A nanobody against a bacterial WYL domain-containing protein, followed step by step

The target is a WYL domain-containing protein from Bacillota, and the sequence shown may be one domain of it: MPVNINFFRRSLCKNIFNAHQARWIRERTWHHSQQIEENPDGSLILTLKVSSLDAVKRWVMSFGAHAEVLSPPELQKEIKSDLQKMLQFYSN
The binder is a nanobody of 116 residues, numbered here sequentially along its chain, and it started as: EVQLVESGGGQVETGGSLRLSCQASGSTSSIYRTAWFRQRPGKEREFVATINSAGTSTTYGSSVKGRFTISRDNAKSTVYLQMNSLKPEDTAVYYCYAIGDRQSSWGQGTQVTVSS

Here is the predicted structure of the unmutated complex.
Amino acid sequence: MPVNINFFRRSLCKNIFNAHQARWIRERTWHHSQQIEENPDGSLILTLKVSSLDAVKRWVMSFGAHAEVLSPPELQKEIKSDLQKMLQFYSN
Amino acid sequence: EVQLVESGGGQVETGGSLRLSCQASGSTSSIYRTAWFRQRPGKEREFVATINSAGTSTTYGSSVKGRFTISRDNAKSTVYLQMNSLKPEDTAVYYCYAIGDRQSSWGQGTQVTVSS
């Protein structure tokens, strides 16, 4: 029976949180791989090394407009697509 | 590497307006956010305003909200700070700050003096 070990991979995901949300973000460990960079404007960059971008997408979107994905580009594109569809639900 | 040059400072009367510019050069595609800070005489450097690279998200310090507007022109790699209804308390050196991938940068500062 072949074992397919090549499906495991990790992606770097960078997220920036505004000063409002950053106060709460820095007080928890969200993921064992997280690394935090504090900025002078009170914002915070949180970098994760993950095997699934879908979980990160759901997590970052849960913060609404307080969080922005900086990388990778494929996650940014997925979020943009979802937000464009979601906006249609609330447009007149 | 990113270099920032501020301009547009000067002396203005209370109630007046100024527009500051922060022009970026070098690896400008690596900038995630640009912010304005100021240092008033005898005080620590304080946050004024920030804008994301797309120009779609802005945040202001409470002392300037409603009077100052941050904006950007990505074709010119320039971020602006429009300062209206200026008060003597706005007298400071204004600094531009770039939040970027693997690096952050400060500009040299530009003096704004608001006279009574």
């Amino acid at each position: 029976m072949p074992v397919n070990i090549n499906f495991f991979r990790r992606s770097l995901c960078k997220n920036i949180f505004n000063a409002h949300q950053a106060r709460w973000i820095r007080e928890r460990t969200w993921h064992h791989s997280q690394q935090i960079e504090e900025n002078p404007d009170g914002s915070l960059i949180l970098t994760l090394k993950v095997s699934s971008l879908d979980a990160v997408k759901r997590w970052v979107m849960s913060f609404g407009a307080h969080a922005e994905v900086l990388s990778p580009p494929e996650l940014q594109k997925e979020i943009k697509s979802d937000l464009q569809k979601m906006l249609q639900f609330y447009s007149n | 590497e990113v270099q920032l040059v501020e301009s547009g400072g000067g002396q203005v009367e209370t109630g007046g307006s100024l527009r500051l510019s922060c022009q970026a050069s070098g690896s400008t595609s690596s900038i995630y956010r640009t912010a304005w800070f100021r240092q008033r005489p005898g005080k620590e450097r304080e946050f004024v305003a920030t804008i994301n690279s797309a120009g779609t998200s802005t945040t202001y310090g409470s002392s300037v909200k409603g009077r100052f507007t941050i904006s950007r022109d990505n074709a010119k790699s320039t971020v602006y700070l429009q300062m209206n209804s200026l008060k003597p308390e706005d007298t400071a050196v204004y600094y531009c700050y770039a939040i970027g991938d693997r690096q952050s940068s400060w500009g040299q500062g530009t003096q704004v003096t608001v006279s009574s």

The site on the target combines strand residues (Lys14, Ile16, Asn39, Ser43, Ile45, Glu68 and Leu70) with loop residues (Asn18, Pro40 and Asp41). It therefore offers a greasy patch, one basic residue, two acidic ones and a proline. In the starting binder, Tyr32 lay against the target's Ile45 and Leu70, while Arg33 covered Ile16 and paired its charge with Glu68. Thr50 hydrogen-bonded to Asp41, Tyr97 and Trp106 rested on Pro40, Ile99 sat on Asn39, and Asp101 formed a salt bridge with Lys14. The framework residues Phe37 and Phe47 also reached Asp41, Phe37 touching Pro40 as well.

Structures and outcomes alike come from a computer model; nothing here was measured. Each step altered the best design so far, and its substitutions were kept only if the result was predicted to be better.

The first step was T50D/D101F. Thr50, in CDR2, hydrogen-bonded to the target's Asp41, and Asp101, in CDR3, paired with Lys14. Summary for T50D/D101F: a large predicted setback, and neither substitution was kept. The model found no reliable placement for the variant, so there are no new contacts to read. A likely reason is charge: one substitution sets an acid near Asp41, and the other removes the partner of Lys14.

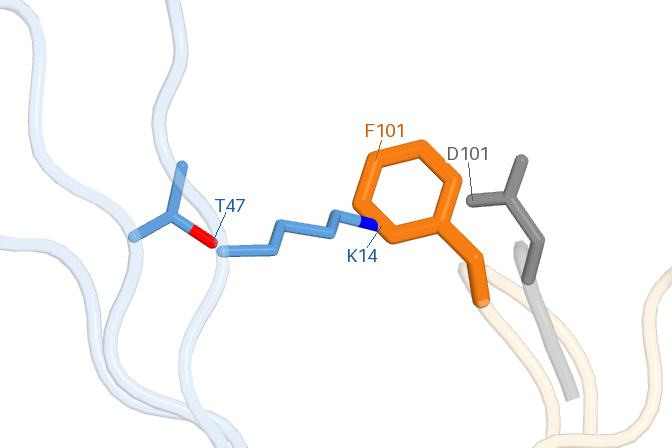
Close-up of D101F laid onto the earlier design's pose, near the target's Lys14 and Thr47, with the old side chain in gray, the new one in orange and the target's residues in blue. Dashes in these pictures mark polar contacts in a single prediction; a bond that most other predictions lack is treated as absent in the text.

Next came R33N/S53R. Arg33, in CDR1, touched Ile16 and paired with Glu68; Ser53, in CDR2, had no steady contact. Predicted affinity for the target after R33N/S53R was greatly improved, and both substitutions were carried forward. The binder shifted on the target. Asn33 now hydrogen-bonded to Asp41 and Ser43, and Arg53 took over the salt bridge with Glu68. Ser57 gained a hydrogen bond to Asn18, and Ile99 reached Asp41, which Phe37 no longer touched. The gain probably reflects keeping a positive charge on Glu68 while adding polar contacts.

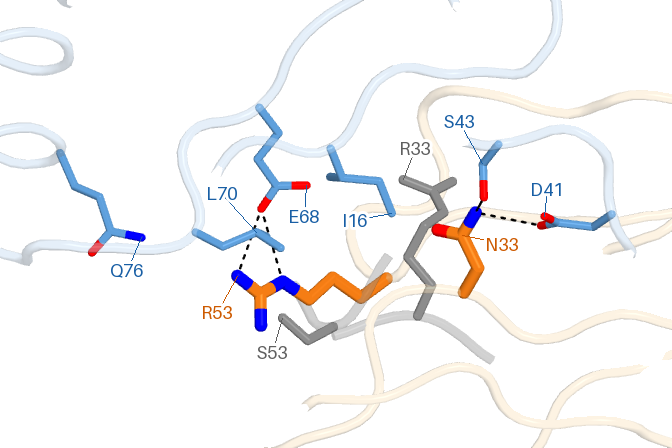
Close-up of R33N and S53R, with the target's Ile16, Asp41, Ser43, Glu68, Leu70 and Gln76.

The following step, S57G/T59D/Y97R/I99L, changed two CDR2 and two CDR3 positions. Ser57 bonded to Asn18, Thr59 touched Ala19, Tyr97 lay on Pro40, and Ile99 covered Asn39 and Asp41. In this variant, the interaction with the target was predicted to be much weaker, so the best design so far stayed as it was. No trustworthy pose emerged. Losing the aromatic ring over Pro40 may have contributed, but the four substitutions cannot be separated.

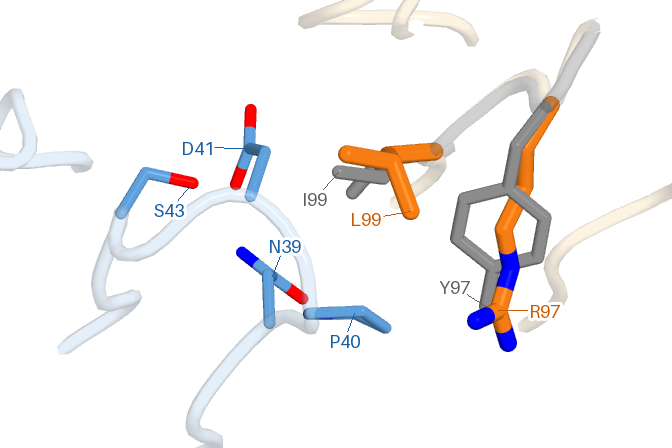
Close-up of Y97R and I99L laid onto the earlier design's pose, with the target's Asn39, Pro40, Asp41 and Ser43.

Y32R/T50S/R53Y/T59I came next. Tyr32 covered Ile45 and Leu70, Thr50 held Asp41, Arg53 paired with Glu68, and Thr59 touched Ala19. Summary for Y32R/T50S/R53Y/T59I: a large setback by prediction, and the set was dropped. Arg32 took over the salt bridge with Glu68 and kept Leu70, while Tyr53 found no steady partner. Ser50 and Ile59 kept their predecessors' contacts. Elsewhere, Ser57 lost Asn18, and Asp101 exchanged its salt bridge with Lys14 for a hydrogen bond from its backbone. Moving the arginine evidently did not make up for these losses.

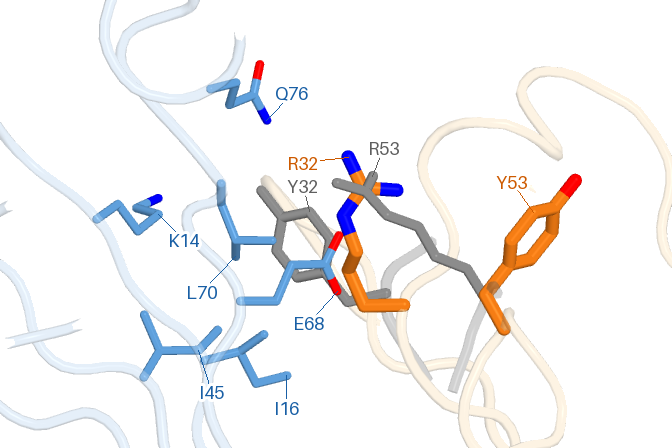
Close-up of Y32R and R53Y, with the target's Lys14, Ile16, Ile45, Glu68, Leu70 and Gln76.

The next step trimmed CDR3 with I99V/D101S. Ile99 rested on Asn39 and Asp41, and Asp101 paired with Lys14. Affinity after I99V/D101S was predicted to be reduced, and the earlier residues stayed. Val99 kept Asn39 but lost Asp41, and Ser101 made only slight contact with Lys14. The smaller side chain and the missing negative charge plausibly both cost something.

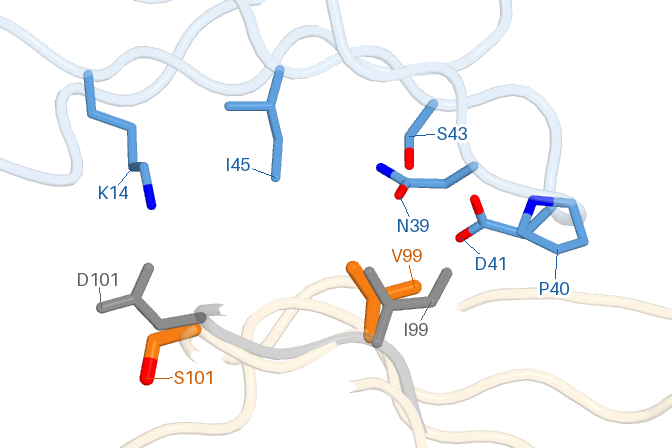
Close-up of I99V and D101S, with the target's Lys14, Asn39, Pro40, Asp41, Ser43 and Ile45.

T28S/Y32S then altered CDR1. Thr28 had no steady contact with the target, while Tyr32 still covered Ile45 and Leu70. In the T28S/Y32S variant, the interaction with the target was weakened substantially, according to the model, and neither substitution was adopted. With no dependable pose, the cause is uncertain; losing the large aromatic surface of Tyr32 is one possibility.

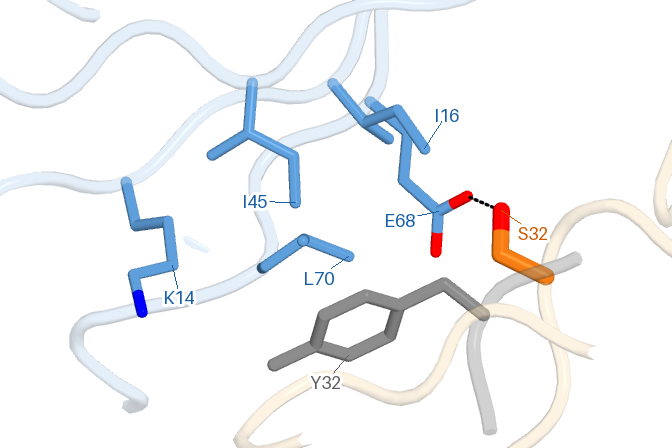
Close-up of Y32S, with the target's Lys14, Ile16, Ile45, Glu68 and Leu70.

In R53D/I99P, the first substitution replaced the arginine paired with Glu68, and the second replaced the isoleucine on Asn39 and Asp41. Summary for R53D/I99P: a large setback, again as predicted, leaving the best design so far unchanged. The complex could not be placed with confidence. Asp53 would bring a negative charge towards the target's own acid, Glu68, which probably repels it, though proline in CDR3 may also have done harm.

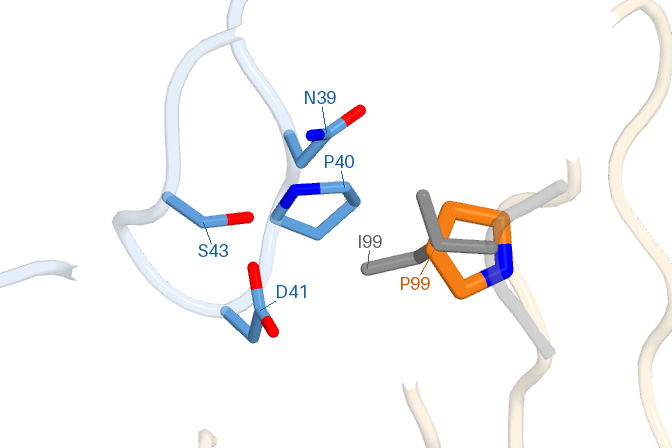
Close-up of I99P laid onto the earlier design's pose, with the target's Asn39, Pro40, Asp41 and Ser43.

Y32S/Q103G returned to position 32, where Tyr32 covered Ile45 and Leu70, and added a CDR3 change at Gln103, which had no steady contact. Predicted affinity for the target after Y32S/Q103G improved, and both substitutions were kept. Ser32 touched Ile16 and hydrogen-bonded to Glu68, Arg53 now lay against Glu68 as well as pairing with it, and the backbone of Asp101 bonded to Lys14. A small polar residue may suit the space beside Glu68 and Arg53. Since Y32S had fared badly alongside T28S, its partner matters, and Q103G may deserve some of the credit.

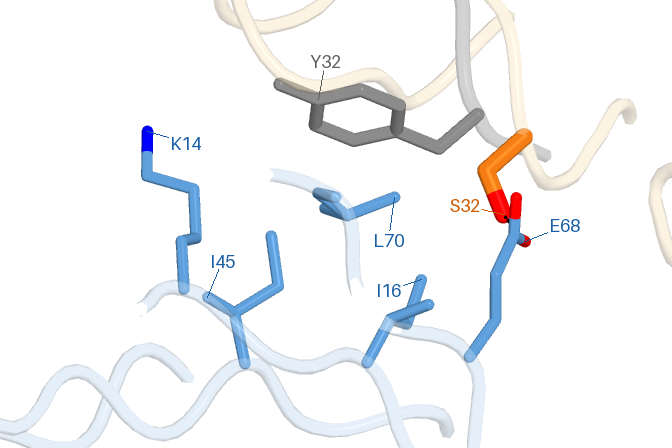
Close-up of Y32S, with the target's Lys14, Ile16, Ile45, Glu68 and Leu70.

Y97F/I99L made two conservative changes in CDR3, where Tyr97 lay on Pro40 and Ile99 on Asn39. In the Y97F/I99L variant, the interaction with the target was predicted to be far weaker, and the set was rejected. No reliable pose was found. Phenylalanine keeps the ring and loses only the hydroxyl, and leucine is as greasy as isoleucine, so the known contacts do not explain so large a drop.

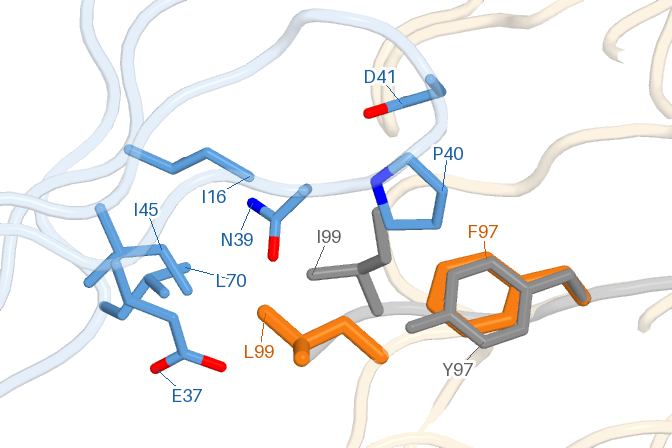
Close-up of Y97F and I99L laid onto the earlier design's pose, with the target's Ile16, Glu37, Asn39, Pro40, Asp41, Ile45 and Leu70.

S30G/T34M/R53A/D101S followed. Ser30 and Thr34 had no steady contacts, Arg53 gripped Glu68, and Asp101 bonded to Lys14 through its backbone while touching Leu70. Summary for S30G/T34M/R53A/D101S: a setback in the prediction, with nothing carried forward. Ser101 kept both contacts of Asp101, and Phe37 regained Asp41, but Ala53 scarcely met Glu68. The lost salt bridge is the likeliest cause.

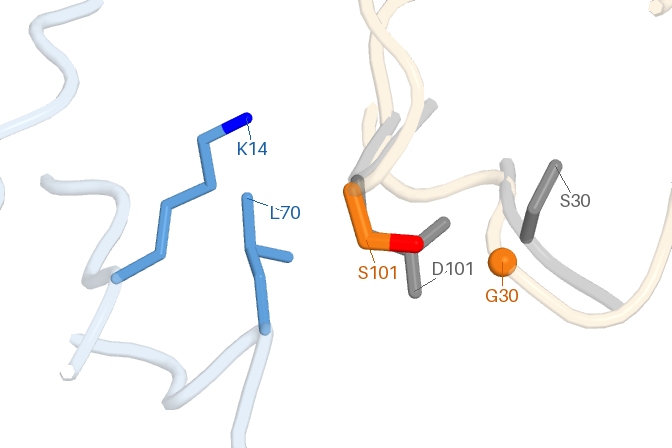
Close-up of S30G and D101S, with the target's Lys14 and Leu70.

I99V/G100K changed neighbors in CDR3: Ile99 on Asn39, and Gly100, which made only marginal contact with Leu70. Predicted affinity after I99V/G100K was greatly reduced, so both original residues remained. The model gave no credible pose. A long, charged lysine where glycine had no side chain probably fits poorly beside Leu70.

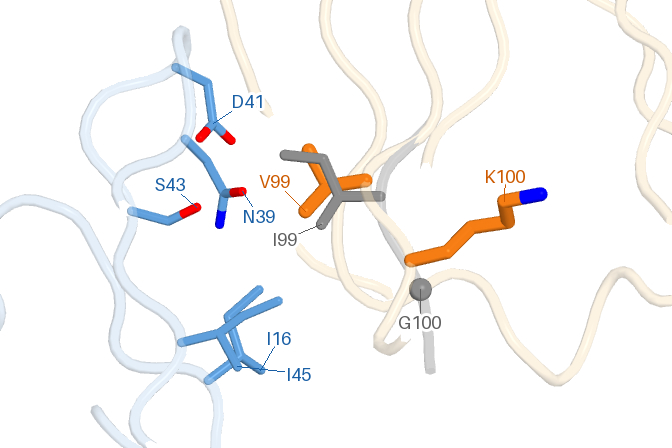
Close-up of I99V and G100K laid onto the earlier design's pose, with the target's Ile16, Asn39, Asp41, Ser43 and Ile45.

R53S/D101E tested the Glu68 contact again, along with Asp101, whose backbone held Lys14 and whose side chain touched Leu70. In the R53S/D101E variant, the interaction with the target was weakened, the model suggested, and the best design so far stood. Glu101 kept both contacts, while Ser53 had only a hydrogen bond to Glu68. An uncharged serine is likely a weaker partner for that acid than arginine.

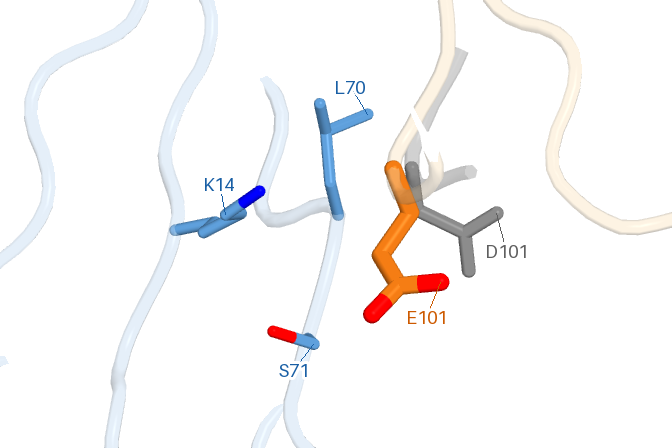
Close-up of D101E, with the target's Lys14, Leu70 and Ser71.

S32D/Y97Q replaced the serine that touched Ile16 and bonded to Glu68, and the tyrosine on Pro40. Summary for S32D/Y97Q: a large predicted setback, and both were discarded. No firm pose resulted. Asp32 would face Glu68 with a like charge, and Gln97 has no aromatic ring for Pro40; either could be to blame.

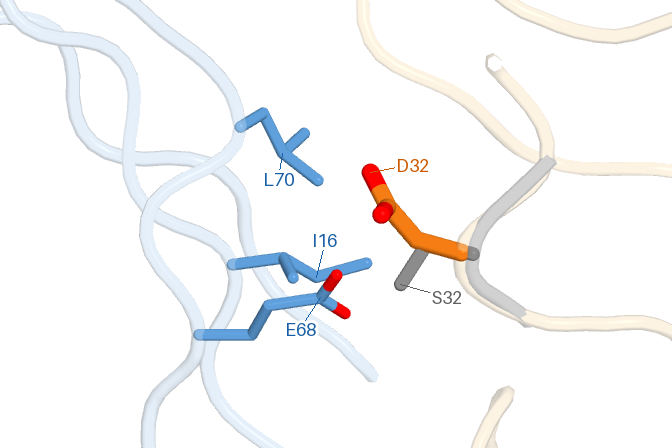
Close-up of S32D laid onto the earlier design's pose, with the target's Ile16, Glu68 and Leu70.

R53P/Y97F again paired a change at the Glu68 contact with one at the Pro40 contact. Affinity after R53P/Y97F was predicted to be much reduced, and neither was retained. The pose could not be trusted here either. Proline cannot supply the positive charge that Arg53 offered Glu68, which probably mattered, though Y97F may have added to the loss.

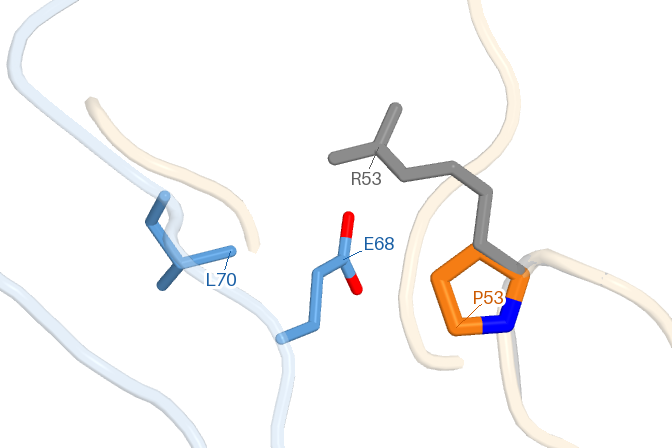
Close-up of R53P laid onto the earlier design's pose, with the target's Glu68 and Leu70.

T34M/I99V/D101S/R102D combined four substitutions. Thr34 and Arg102 had no steady contacts, Ile99 lay on Asn39, and Asp101 held Lys14 by its backbone and touched Leu70. In this variant, the interaction with the target was predicted to be strengthened, and all four were carried forward. Val99 and Ser101 preserved the earlier contacts, Phe37 regained Asp41, and Trp106 settled on Pro40. Serine may be tolerated at 101 because the backbone meets Lys14. I99V/D101S had lost ground in an earlier background, so the gain belongs to the set.

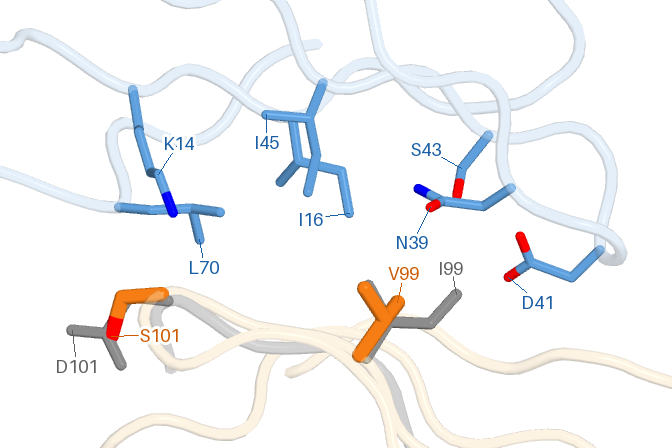
Close-up of I99V and D101S, with the target's Lys14, Ile16, Asn39, Asp41, Ser43, Ile45 and Leu70.

R53Y/V99I/G100Q/S101K came next. Arg53 gripped Glu68, Val99 lay on Asn39, Gly100 grazed Ile45 and Leu70, and Ser101 met Lys14 and Leu70. Summary for R53Y/V99I/G100Q/S101K: a large setback, as modelled, and none was kept. Ile99 added Ile16, Lys101 kept its predecessor's contacts, and Asp102 paired with Lys14. However, Tyr53 barely reached Glu68, Ser32 lost Ile16, and Trp106 lost Pro40. Losing the arginine's charge is a probable contributor.

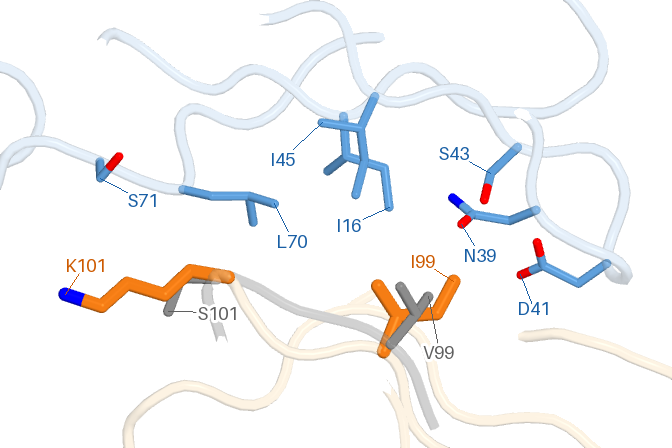
Close-up of V99I and S101K, with the target's Ile16, Asn39, Asp41, Ser43, Ile45, Leu70 and Ser71.

N33Y/T50K worked around Asp41, to which both Asn33 and Thr50 hydrogen-bonded. Predicted affinity after N33Y/T50K fell sharply, and the best design so far was left alone. Yet Tyr33 touched Ile16 and bonded to Asp41 and Ser43, Lys50 formed a salt bridge with Asp41, and Tyr97 bonded to Asn39. Against that, Ser32 lost Ile16, Arg53 lost its packing on Glu68, and Val99 lost Asn39. The bulkier side chains may have disturbed their neighbors, but the contacts alone do not settle it.

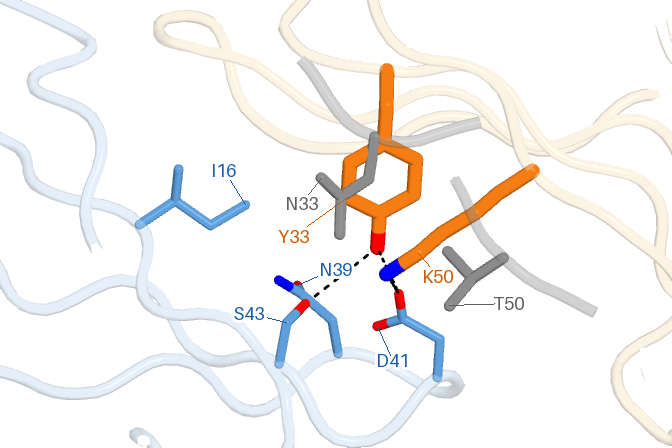
Close-up of N33Y and T50K, with the target's Ile16, Asn39, Asp41 and Ser43.

The last step was S32N/S57T. Ser32 touched Ile16 and bonded to Glu68, and Ser57 only grazed Asn18. In the S32N/S57T variant, the interaction with the target was weakened greatly, by prediction, and both serines stayed. Asn32 kept those contacts and added Leu70, but Thr57 lost Asn18 and Arg53 no longer lay against Glu68. The larger asparagine may crowd Arg53, though that seems a small change for so large a drop.

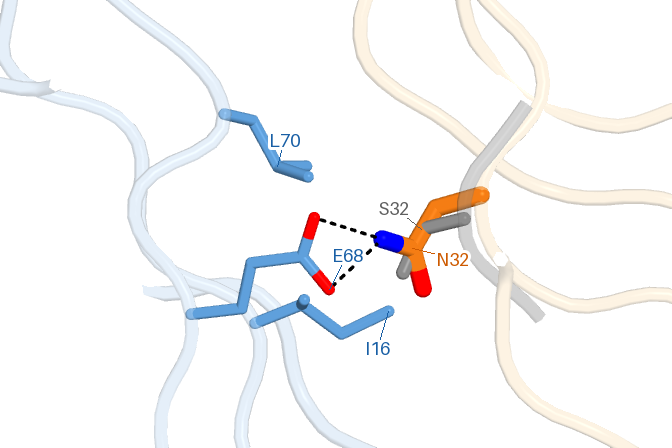
Close-up of S32N, with the target's Ile16, Glu68 and Leu70.

The overall best was therefore the T34M/I99V/D101S/R102D variant, which also carried R33N/S53R and Y32S/Q103G. It was predicted to be far better than the starting design, with a confidently modelled interface. Its sequence is: EVQLVESGGGQVETGGSLRLSCQASGSTSSISNMAWFRQRPGKEREFVATINRAGTSTTYGSSVKGRFTISRDNAKSTVYLQMNSLKPEDTAVYYCYAVGSDGSSWGQGTQVTVSS

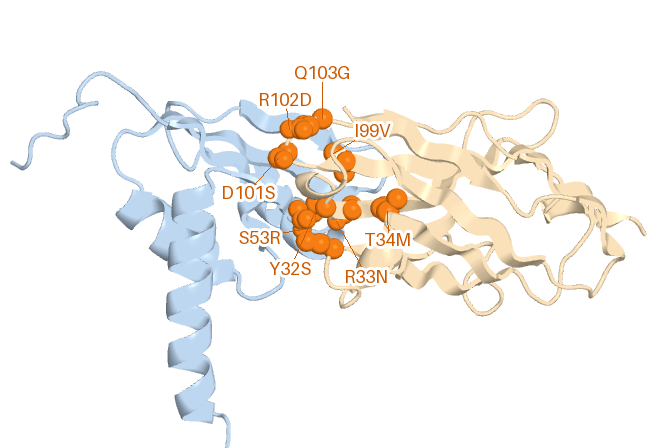
The whole final complex, with the target in pale blue, the binder in pale orange and the side chains that differ from the start as orange spheres.

What this target seems to want, as far as the predictions go, is a positive charge on Glu68, small polar groups around it, and aromatic side chains over Pro40. Arginine at 53 is the clearest preference: tyrosine, aspartate, alanine, serine and proline there all appeared in losing sets, though never alone. Beside it, serine at 32 is favored in the final background, where aspartate and asparagine came with large losses.

Around Asp41, the predictions favor asparagine at 33 and threonine at 50, both hydrogen-bonding to it. Aspartate at 50 is best avoided, and even lysine, which formed a salt bridge, came in a losing pair. Tyrosine suits position 97, over Pro40; arginine, glutamine and even phenylalanine all accompanied large drops. Phe37, Phe47 and Trp106 support this side and were never varied, so their importance is inferred from contacts alone.

In the rest of CDR3, position 99 favors a compact branched side chain, valine in the final design, to cover Asn39; leucine and proline appeared only in losing sets. Glycine at 100 is the safer choice, since lysine and glutamine both came with large losses. At 101 the backbone provides the bond to Lys14, so serine is enough in the final background, while phenylalanine, glutamate and lysine never featured in an improvement. Because every step changed at least two residues, these are preferences to test one at a time, not settled rules.